Biochemist: The target is heat shock protein HslJ from Photobacterium sp.

Target sequence: MQFNLKTSLLAVALPVLATACVSNGGNNNFRDVTPQKLQHNKWELVSINGEQIQTNNHQTAPFIEIGANLETNGNTGCNNFKGTGELGERKFRVNRMAMTRKMCPGNANDIEKAVFNTLSDWSEIAVPNNLLIIQDDENTLEFKRAK

Starting minibinder: SIKEIAKEFKKIVKKKPKKLSKADKKRLKELAKELEEIEDEEDKEDKENLLDFIDFYIRMYPKNSKLVYKLAMSL

Backbone model:
Amino acid sequence: MQFNLKTSLLAVALPVLATACVSNGGNNNFRDVTPQKLQHNKWELVSINGEQIQTNNHQTAPFIEIGANLETNGNTGCNNFKGTGELGERKFRVNRMAMTRKMCPGNANDIEKAVFNTLSDWSEIAVPNNLLIIQDDENTLEFKRAK
Amino acid sequence: SIKEIAKEFKKIVKKKPKKLSKADKKRLKELAKELEEIEDEEDKEDKENLLDFIDFYIRMYPKNSKLVYKLAMSL
């Protein structure tokens, strides 16, 4: 909501709700990613380490789809994968990540390796706006929320 | 104020996306502390969003400054 429009008007609204809704002003650790932010979304990979993915060579953008209970499936641009998402304090991995084994042309293999290595072990995670960022020591993956 | 802190954050982000200097990192941590001390229920969502961006910028900046800059400029 517009933060500069309501500065003087809403100072009164709180006395009755203080017991229920005030649970320490909502988000005590606003940097934690929640299952609700991730679930029921398809996330299309748009860049690795700041370099945009070339989709014209593959016709399908790599993606990760996160469903109920963080059950996870996706495509690396070549192979399909599935597993169980696990969410820690600002960390994420796909546990028991199983992947098909098609032969991949050129750069699709590099993309697949980056996606697999970053998702299969604990990585930093953030969900700024409609983006999903997953980053380990080697790679930063940028996904956008698919329509 | 939250608005003044946001303005100062944007100013730091606009300087150099390549590397976060020690001085700027220290300043961002100070801004985050100032922001946490503001108790303004009317602007609570704006406060939390700004804290999220500052944390994201500090935590993720060294590895992908181009992405962080893009996100900060969309504020």

Structural biologist: No binding has been measured, so every structure and effect here is a computed prediction.

Biochemist: Is the binder mutation F53W predicted to leave binding unchanged?

Structural biologist: No, predicted binding goes down. F53, in helix 3, only grazes the target's N129, and with tryptophan the binder has no reliable placement. The larger ring may not fit beside that loop.

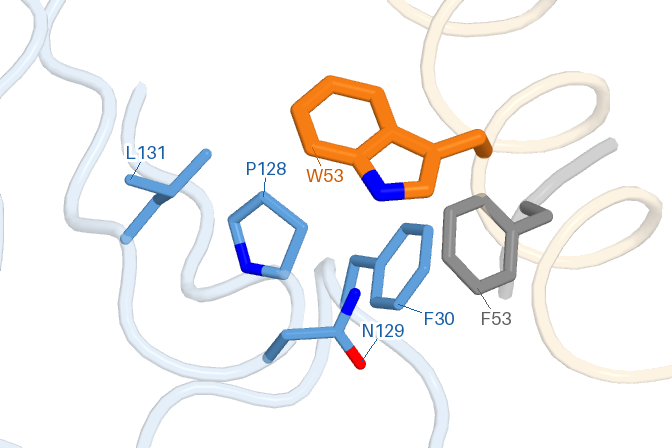
F53W near target F30, P128, N129 and L131, with the old side chain gray, the new one orange and the target's residues blue. These views use one predicted model apiece and draw its polar contacts as dashes; some don't hold up in repeat predictions, and the text doesn't count them.

Biochemist: Should K44E keep, gain or lose binding?

Structural biologist: It likely loses binding. K44, in helix 3, has no lasting target contact, yet reversing its charge leaves the docking uncertain. The contacts don't explain why.

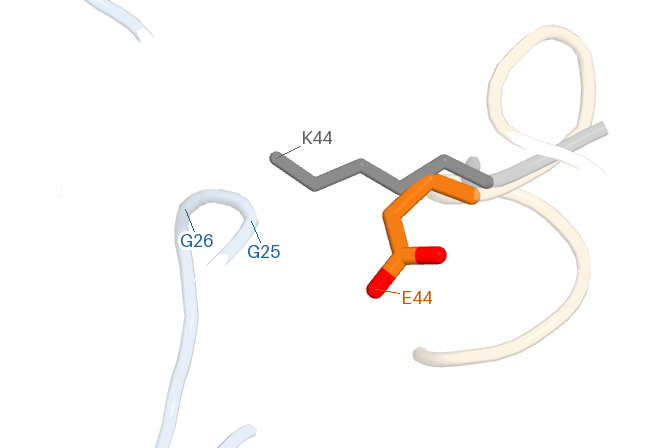
K44E overlaid on the parent's pose, near target G25 and G26.

Biochemist: Is D55Q/K63H likely to be harmful?

Structural biologist: Yes, likely harmful. In helix 3, D55 forms a salt bridge with the target's R90, and K63 with its D137. The mutant has no dependable pose, plausibly because both replacements are largely uncharged.

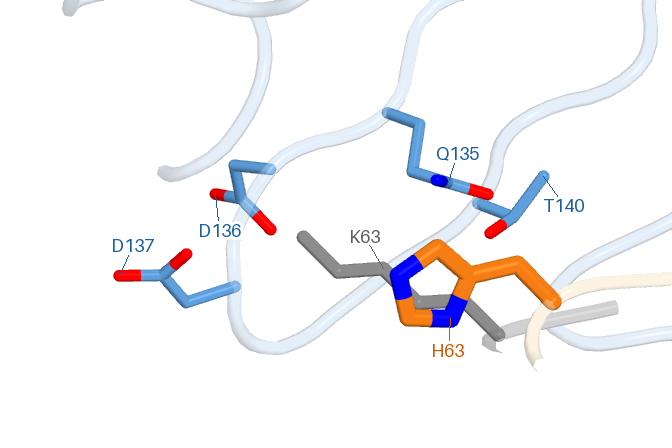
K63H overlaid on the parent's pose, near target Q135, D137 and T140.

Biochemist: Does D55W/K63H weaken or strengthen the association?

Structural biologist: It is predicted to weaken it, again without a clear pose. Tryptophan might cover the target's F30, which D55 touches, but cannot form a salt bridge with R90. Both double mutants contain K63H, so the blame can't be divided.

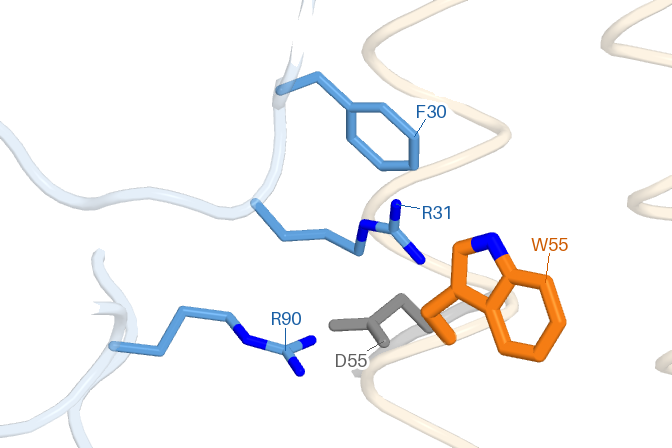
D55W overlaid on the parent's pose, near target F30, R31 and R90.

Biochemist: What's the likely effect of E8Q/P62A?

Structural biologist: Likely a large gain, and this becomes the parent. Neither position, in helices 1 and 3 respectively, holds a target contact before or after. The binder shifts, however: M60 reaches the target's A126, and L67 its G50 and T140. Removing proline may regularize helix 3, though neither mutation is tested alone.

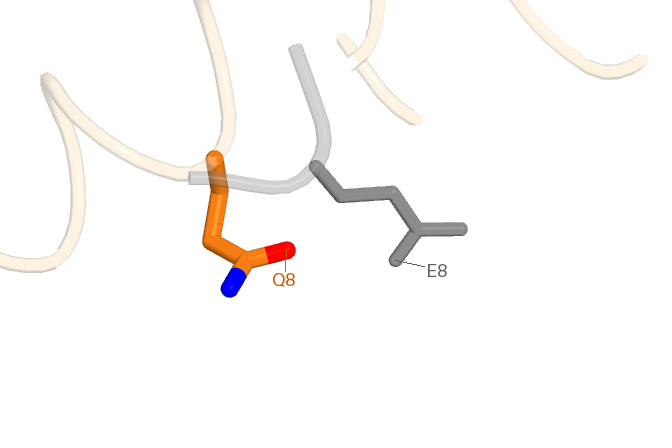
E8Q, with no target residue close enough to draw.

Biochemist: Is F53Y an improvement over this parent?

Structural biologist: No, it is predicted to be a big step backward. F53 now rests against the target's P128 and N129, and adding a hydroxyl leaves the binder's placement unresolved. Those contacts don't account for so large an effect.

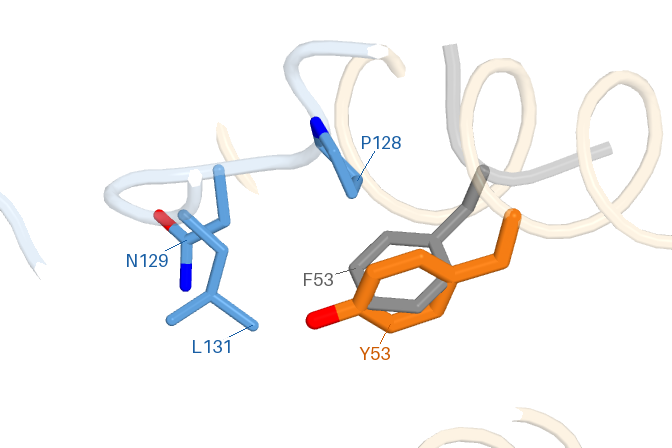
F53Y near target P128, N129 and L131.

Biochemist: Does E48Q leave binding unchanged?

Structural biologist: No, predicted binding falls sharply. E48, in helix 3, forms a salt bridge with the target's R31, while neutral glutamine finds no steady partner. L51 and D55 also lose R31, although E36 picks up the target's N29. The charge seems to hold that loop in this parent.

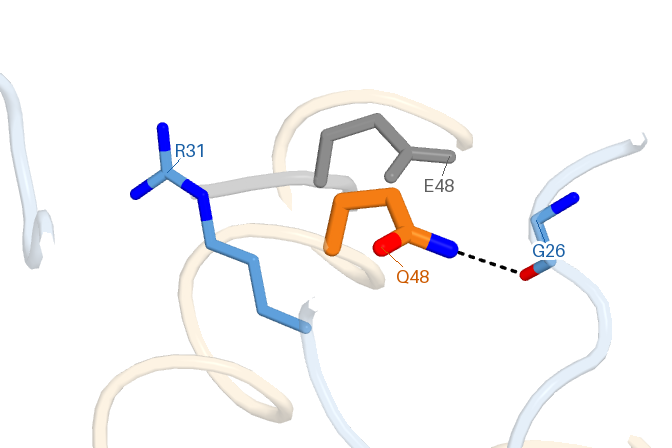
E48Q near target G26 and R31.

Biochemist: Would you expect A32Q/M60Q/L75V to keep, gain or lose binding?

Structural biologist: I'd expect a heavy loss, and no trustworthy pose emerges. A32, in helix 2, touches the target's F30, and terminal L75 brushes its N129. M60, in helix 3, lies across target strand residues E124, I125, A126, I133 and Q135. Polar glutamine may suit that partly hydrophobic patch poorly, but the other mutations could contribute.

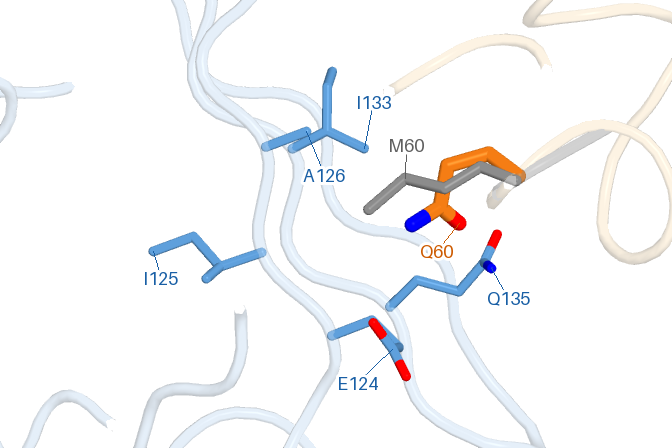
M60Q overlaid on the parent's pose, near target E124, I125, A126, I133 and Q135.

Biochemist: Is F56M likely to hurt binding?

Structural biologist: No, it is likely very beneficial, and it is carried forward. F56, in helix 3, contacts the target's A126, P128 and I133, whereas methionine keeps only A126. L71 loses the target's E142, but D52 gains its P128. New hydrogen bonds join the binder's N49 to the target's N129 backbone, and the M60 backbone to the target's Q135. A slimmer, flexible side chain may let the helix settle closer.

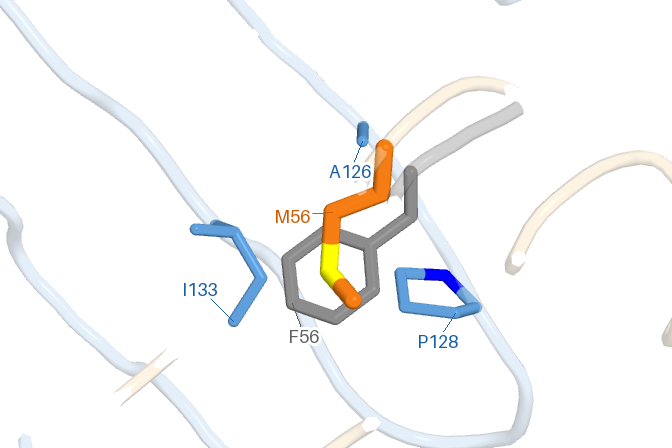
F56M near target A126, P128 and I133.

Biochemist: Does L20I/F53Y/S65P strengthen or weaken the association?

Structural biologist: It strengthens it in the prediction, giving the next parent. Position 20, in a loop, and position 65, starting helix 4, stay off the target. Y53 retains phenylalanine's contacts with the target's P128 and N129. I54 and I58 gain the target's F30, while E48, L51 and D52 let go of its R31. Tyrosine is tolerated this time, so its effect apparently depends on the surrounding sequence.

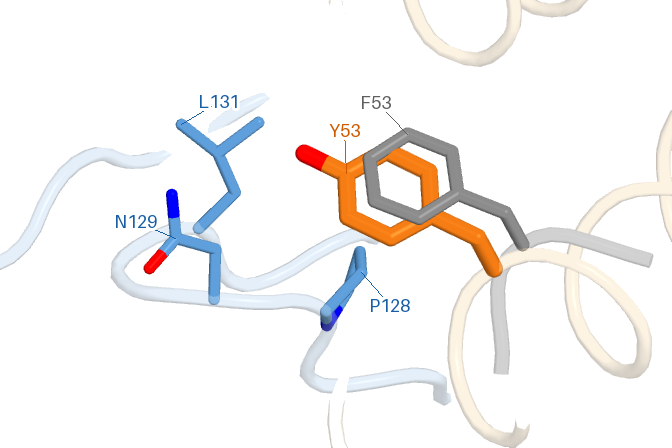
F53Y near target P128, N129 and L131.

Biochemist: What effect is I54E/R59M/K63N likely to have?

Structural biologist: Likely a severe loss, with no convincing docking. All three sit in helix 3. I54E puts charge beside the target's F30, and K63N removes the partner for its D137. Methionine cannot reproduce R59's salt bridge to the target's E124 or its hydrogen bonds to the R90 and I125 backbone. Any of these could matter.

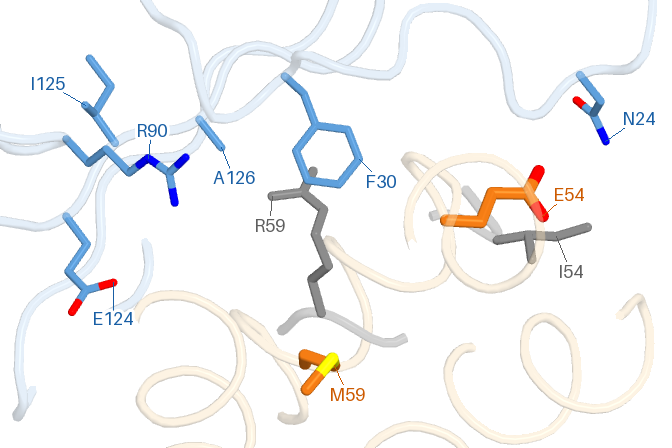
R59M and I54E near target F30, R90, E124 and I125.

Biochemist: Does N49L/D52L improve on the parent?

Structural biologist: No, it is a predicted step backward. In helix 3, N49 gives up its hydrogen bond to the target's N129 backbone, and D52 its salt bridge to the target's K37. Both leucines reach the target's F30, while A32 and I54 lose it. The new hydrophobic contacts apparently don't compensate, even with Y53 now hydrogen bonding to N129.

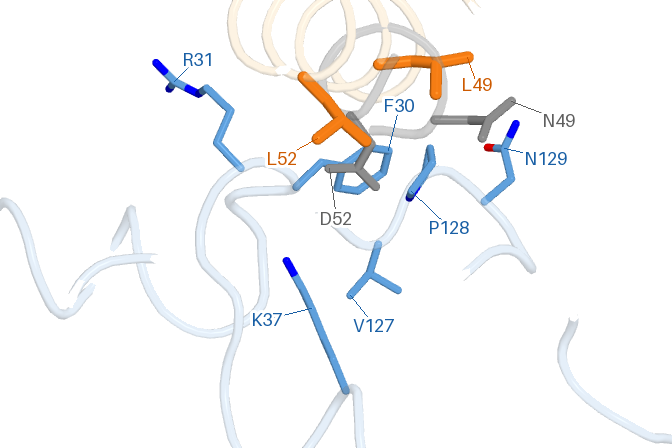
D52L and N49L near target F30, R31, K37, P128 and N129.

Biochemist: Does binding stay the same with R59H?

Structural biologist: No, computed binding drops steeply. Histidine still touches the target's R90 but loses the E124 salt bridge and the backbone hydrogen bonds, probably being too short and mostly neutral. Contacts with the target's R31 return, while A32, I54 and I58 leave its F30.

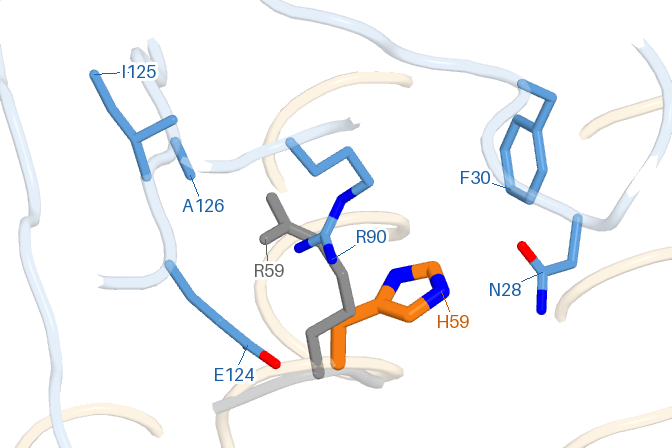
R59H near target F30, R90, E124 and I125.

Biochemist: Is M56I/M60L expected to keep, gain or lose binding?

Structural biologist: It is expected to lose a great deal. I56 adds the target's P128 to its A126 contact, but L60 loses I125, A126 and the backbone hydrogen bond to Q135. The binder's N49 and Y53 also leave the target's N129. Branched side chains may fit this surface less well than flexible methionines.

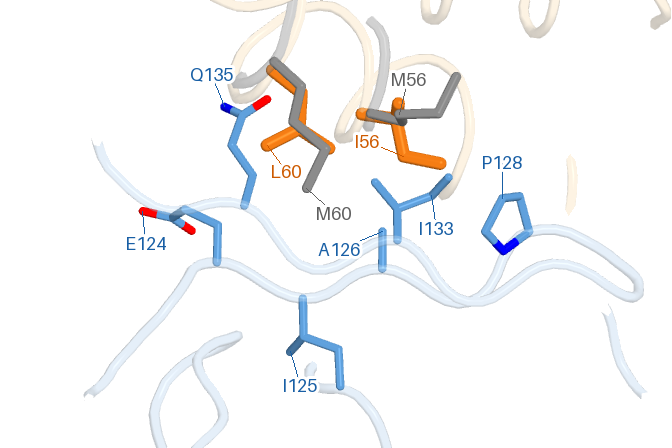
M60L and M56I near target I125, A126, P128, I133 and Q135.

Biochemist: Is Y53F likely to do harm?

Structural biologist: No, it is likely neutral, and the parent keeps tyrosine. Either ring lies against the target's P128 and N129, and E48 regains its salt bridge to R31 without evident benefit. The hydroxyl looks dispensable, so the earlier triple mutant probably owes its gain to L20I, S65P or both.

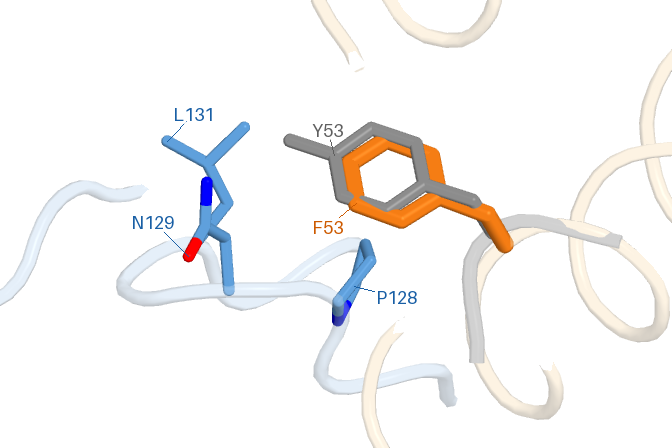
Y53F near target P128, N129 and L131.

Biochemist: Does Y53D/M60I weaken or strengthen the association?

Structural biologist: It is predicted to weaken it greatly. Aspartate loses the ring's contacts with the target's P128 and N129, and I60 retains only I133 and Q135. The binder shifts, breaking the N49 hydrogen bond and the D52 salt bridge. Both replacements may lack the necessary reach.

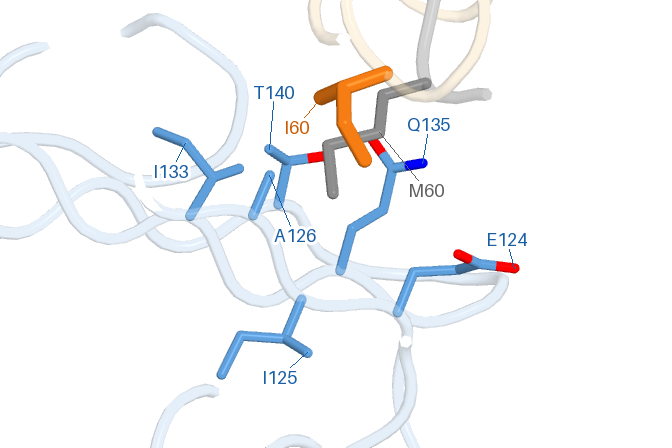
M60I near target E124, I125, A126, I133 and Q135.

Biochemist: What's the likely effect of D55L/R59Q?

Structural biologist: Likely a major loss, with the pose left in doubt. Neutral replacements cannot form the salt bridges from D55 to the target's R90 and from R59 to its E124. D55 may also offset the repulsion between R59 and the nearby R90.

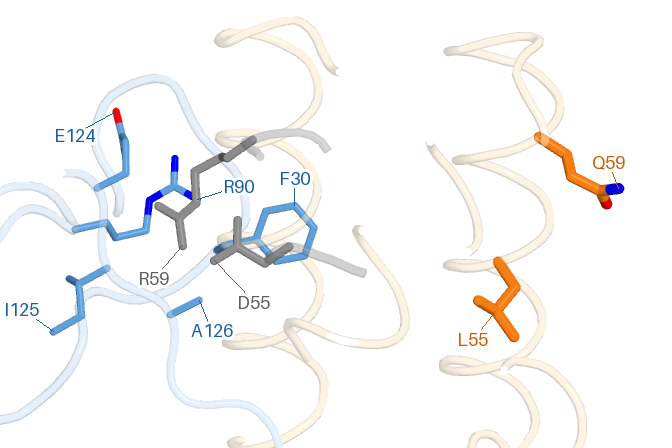
R59Q and D55L overlaid on the parent's pose, near target F30, R90 and E124.

Biochemist: Is R59K/L67K/L71K better than the parent?

Structural biologist: No, it is predicted to be far worse and has no credible placement. Lysine keeps the charge at 59 but lacks arginine's broad hydrogen-bonding group. In helix 4, L67 covers the target's G50, T140 and E142, and L71 its I133, so charges there may also spoil the packing.

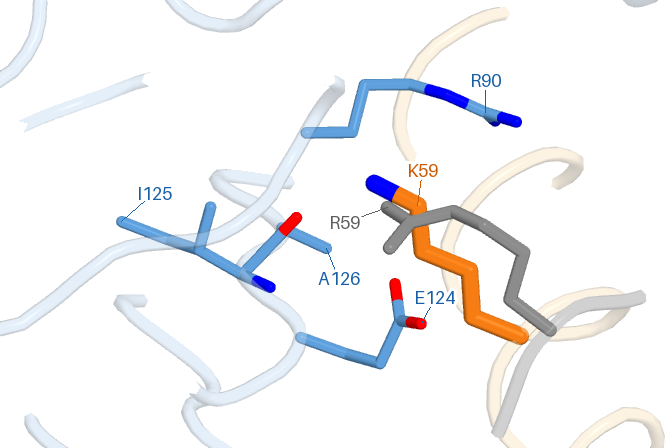
R59K overlaid on the parent's pose, near target R90, E124, I125 and A126.

Biochemist: Which design is best overall?

Structural biologist: The one carrying E8Q/L20I/F53Y/F56M/P62A/S65P, which has a confidently modelled interface and is predicted to bind far better than the start.

Final sequence: SIKEIAKQFKKIVKKKPKKISKADKKRLKELAKELEEIEDEEDKEDKENLLDYIDMYIRMYAKNPKLVYKLAMSL

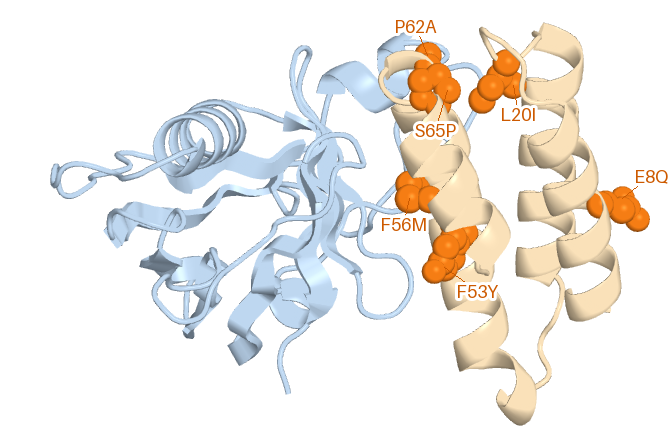
The final complex, with the target pale blue, the binder pale orange and side chains that differ from the start as orange spheres.

Biochemist: What does this target want from a binder?

Structural biologist: The predictions favor an interface carried by helix 3, with arginine at 59 to engage the target's E124 and nearby backbone, and methionines at 56 and 60 over the strand around its A126. Position 53 suits phenylalanine or, depending on context, tyrosine against the target's P128 and N129.

They also favor keeping the binder's polar contacts, although these are changed only in combination: N49, D52, D55 and K63 pair with the target's N129, K37, R90 and D137, respectively. Nonpolar A32, I54 and I58 surround the target's F30, while L67 and L71 extend the packing from helix 4. Away from the interface, Q8/A62 and I20/P65 are worth retaining.

The predictions argue against replacing R59, putting branched or polar residues at 60, using tryptophan or aspartate at 53, and trading the polar pairs for hydrophobic bulk.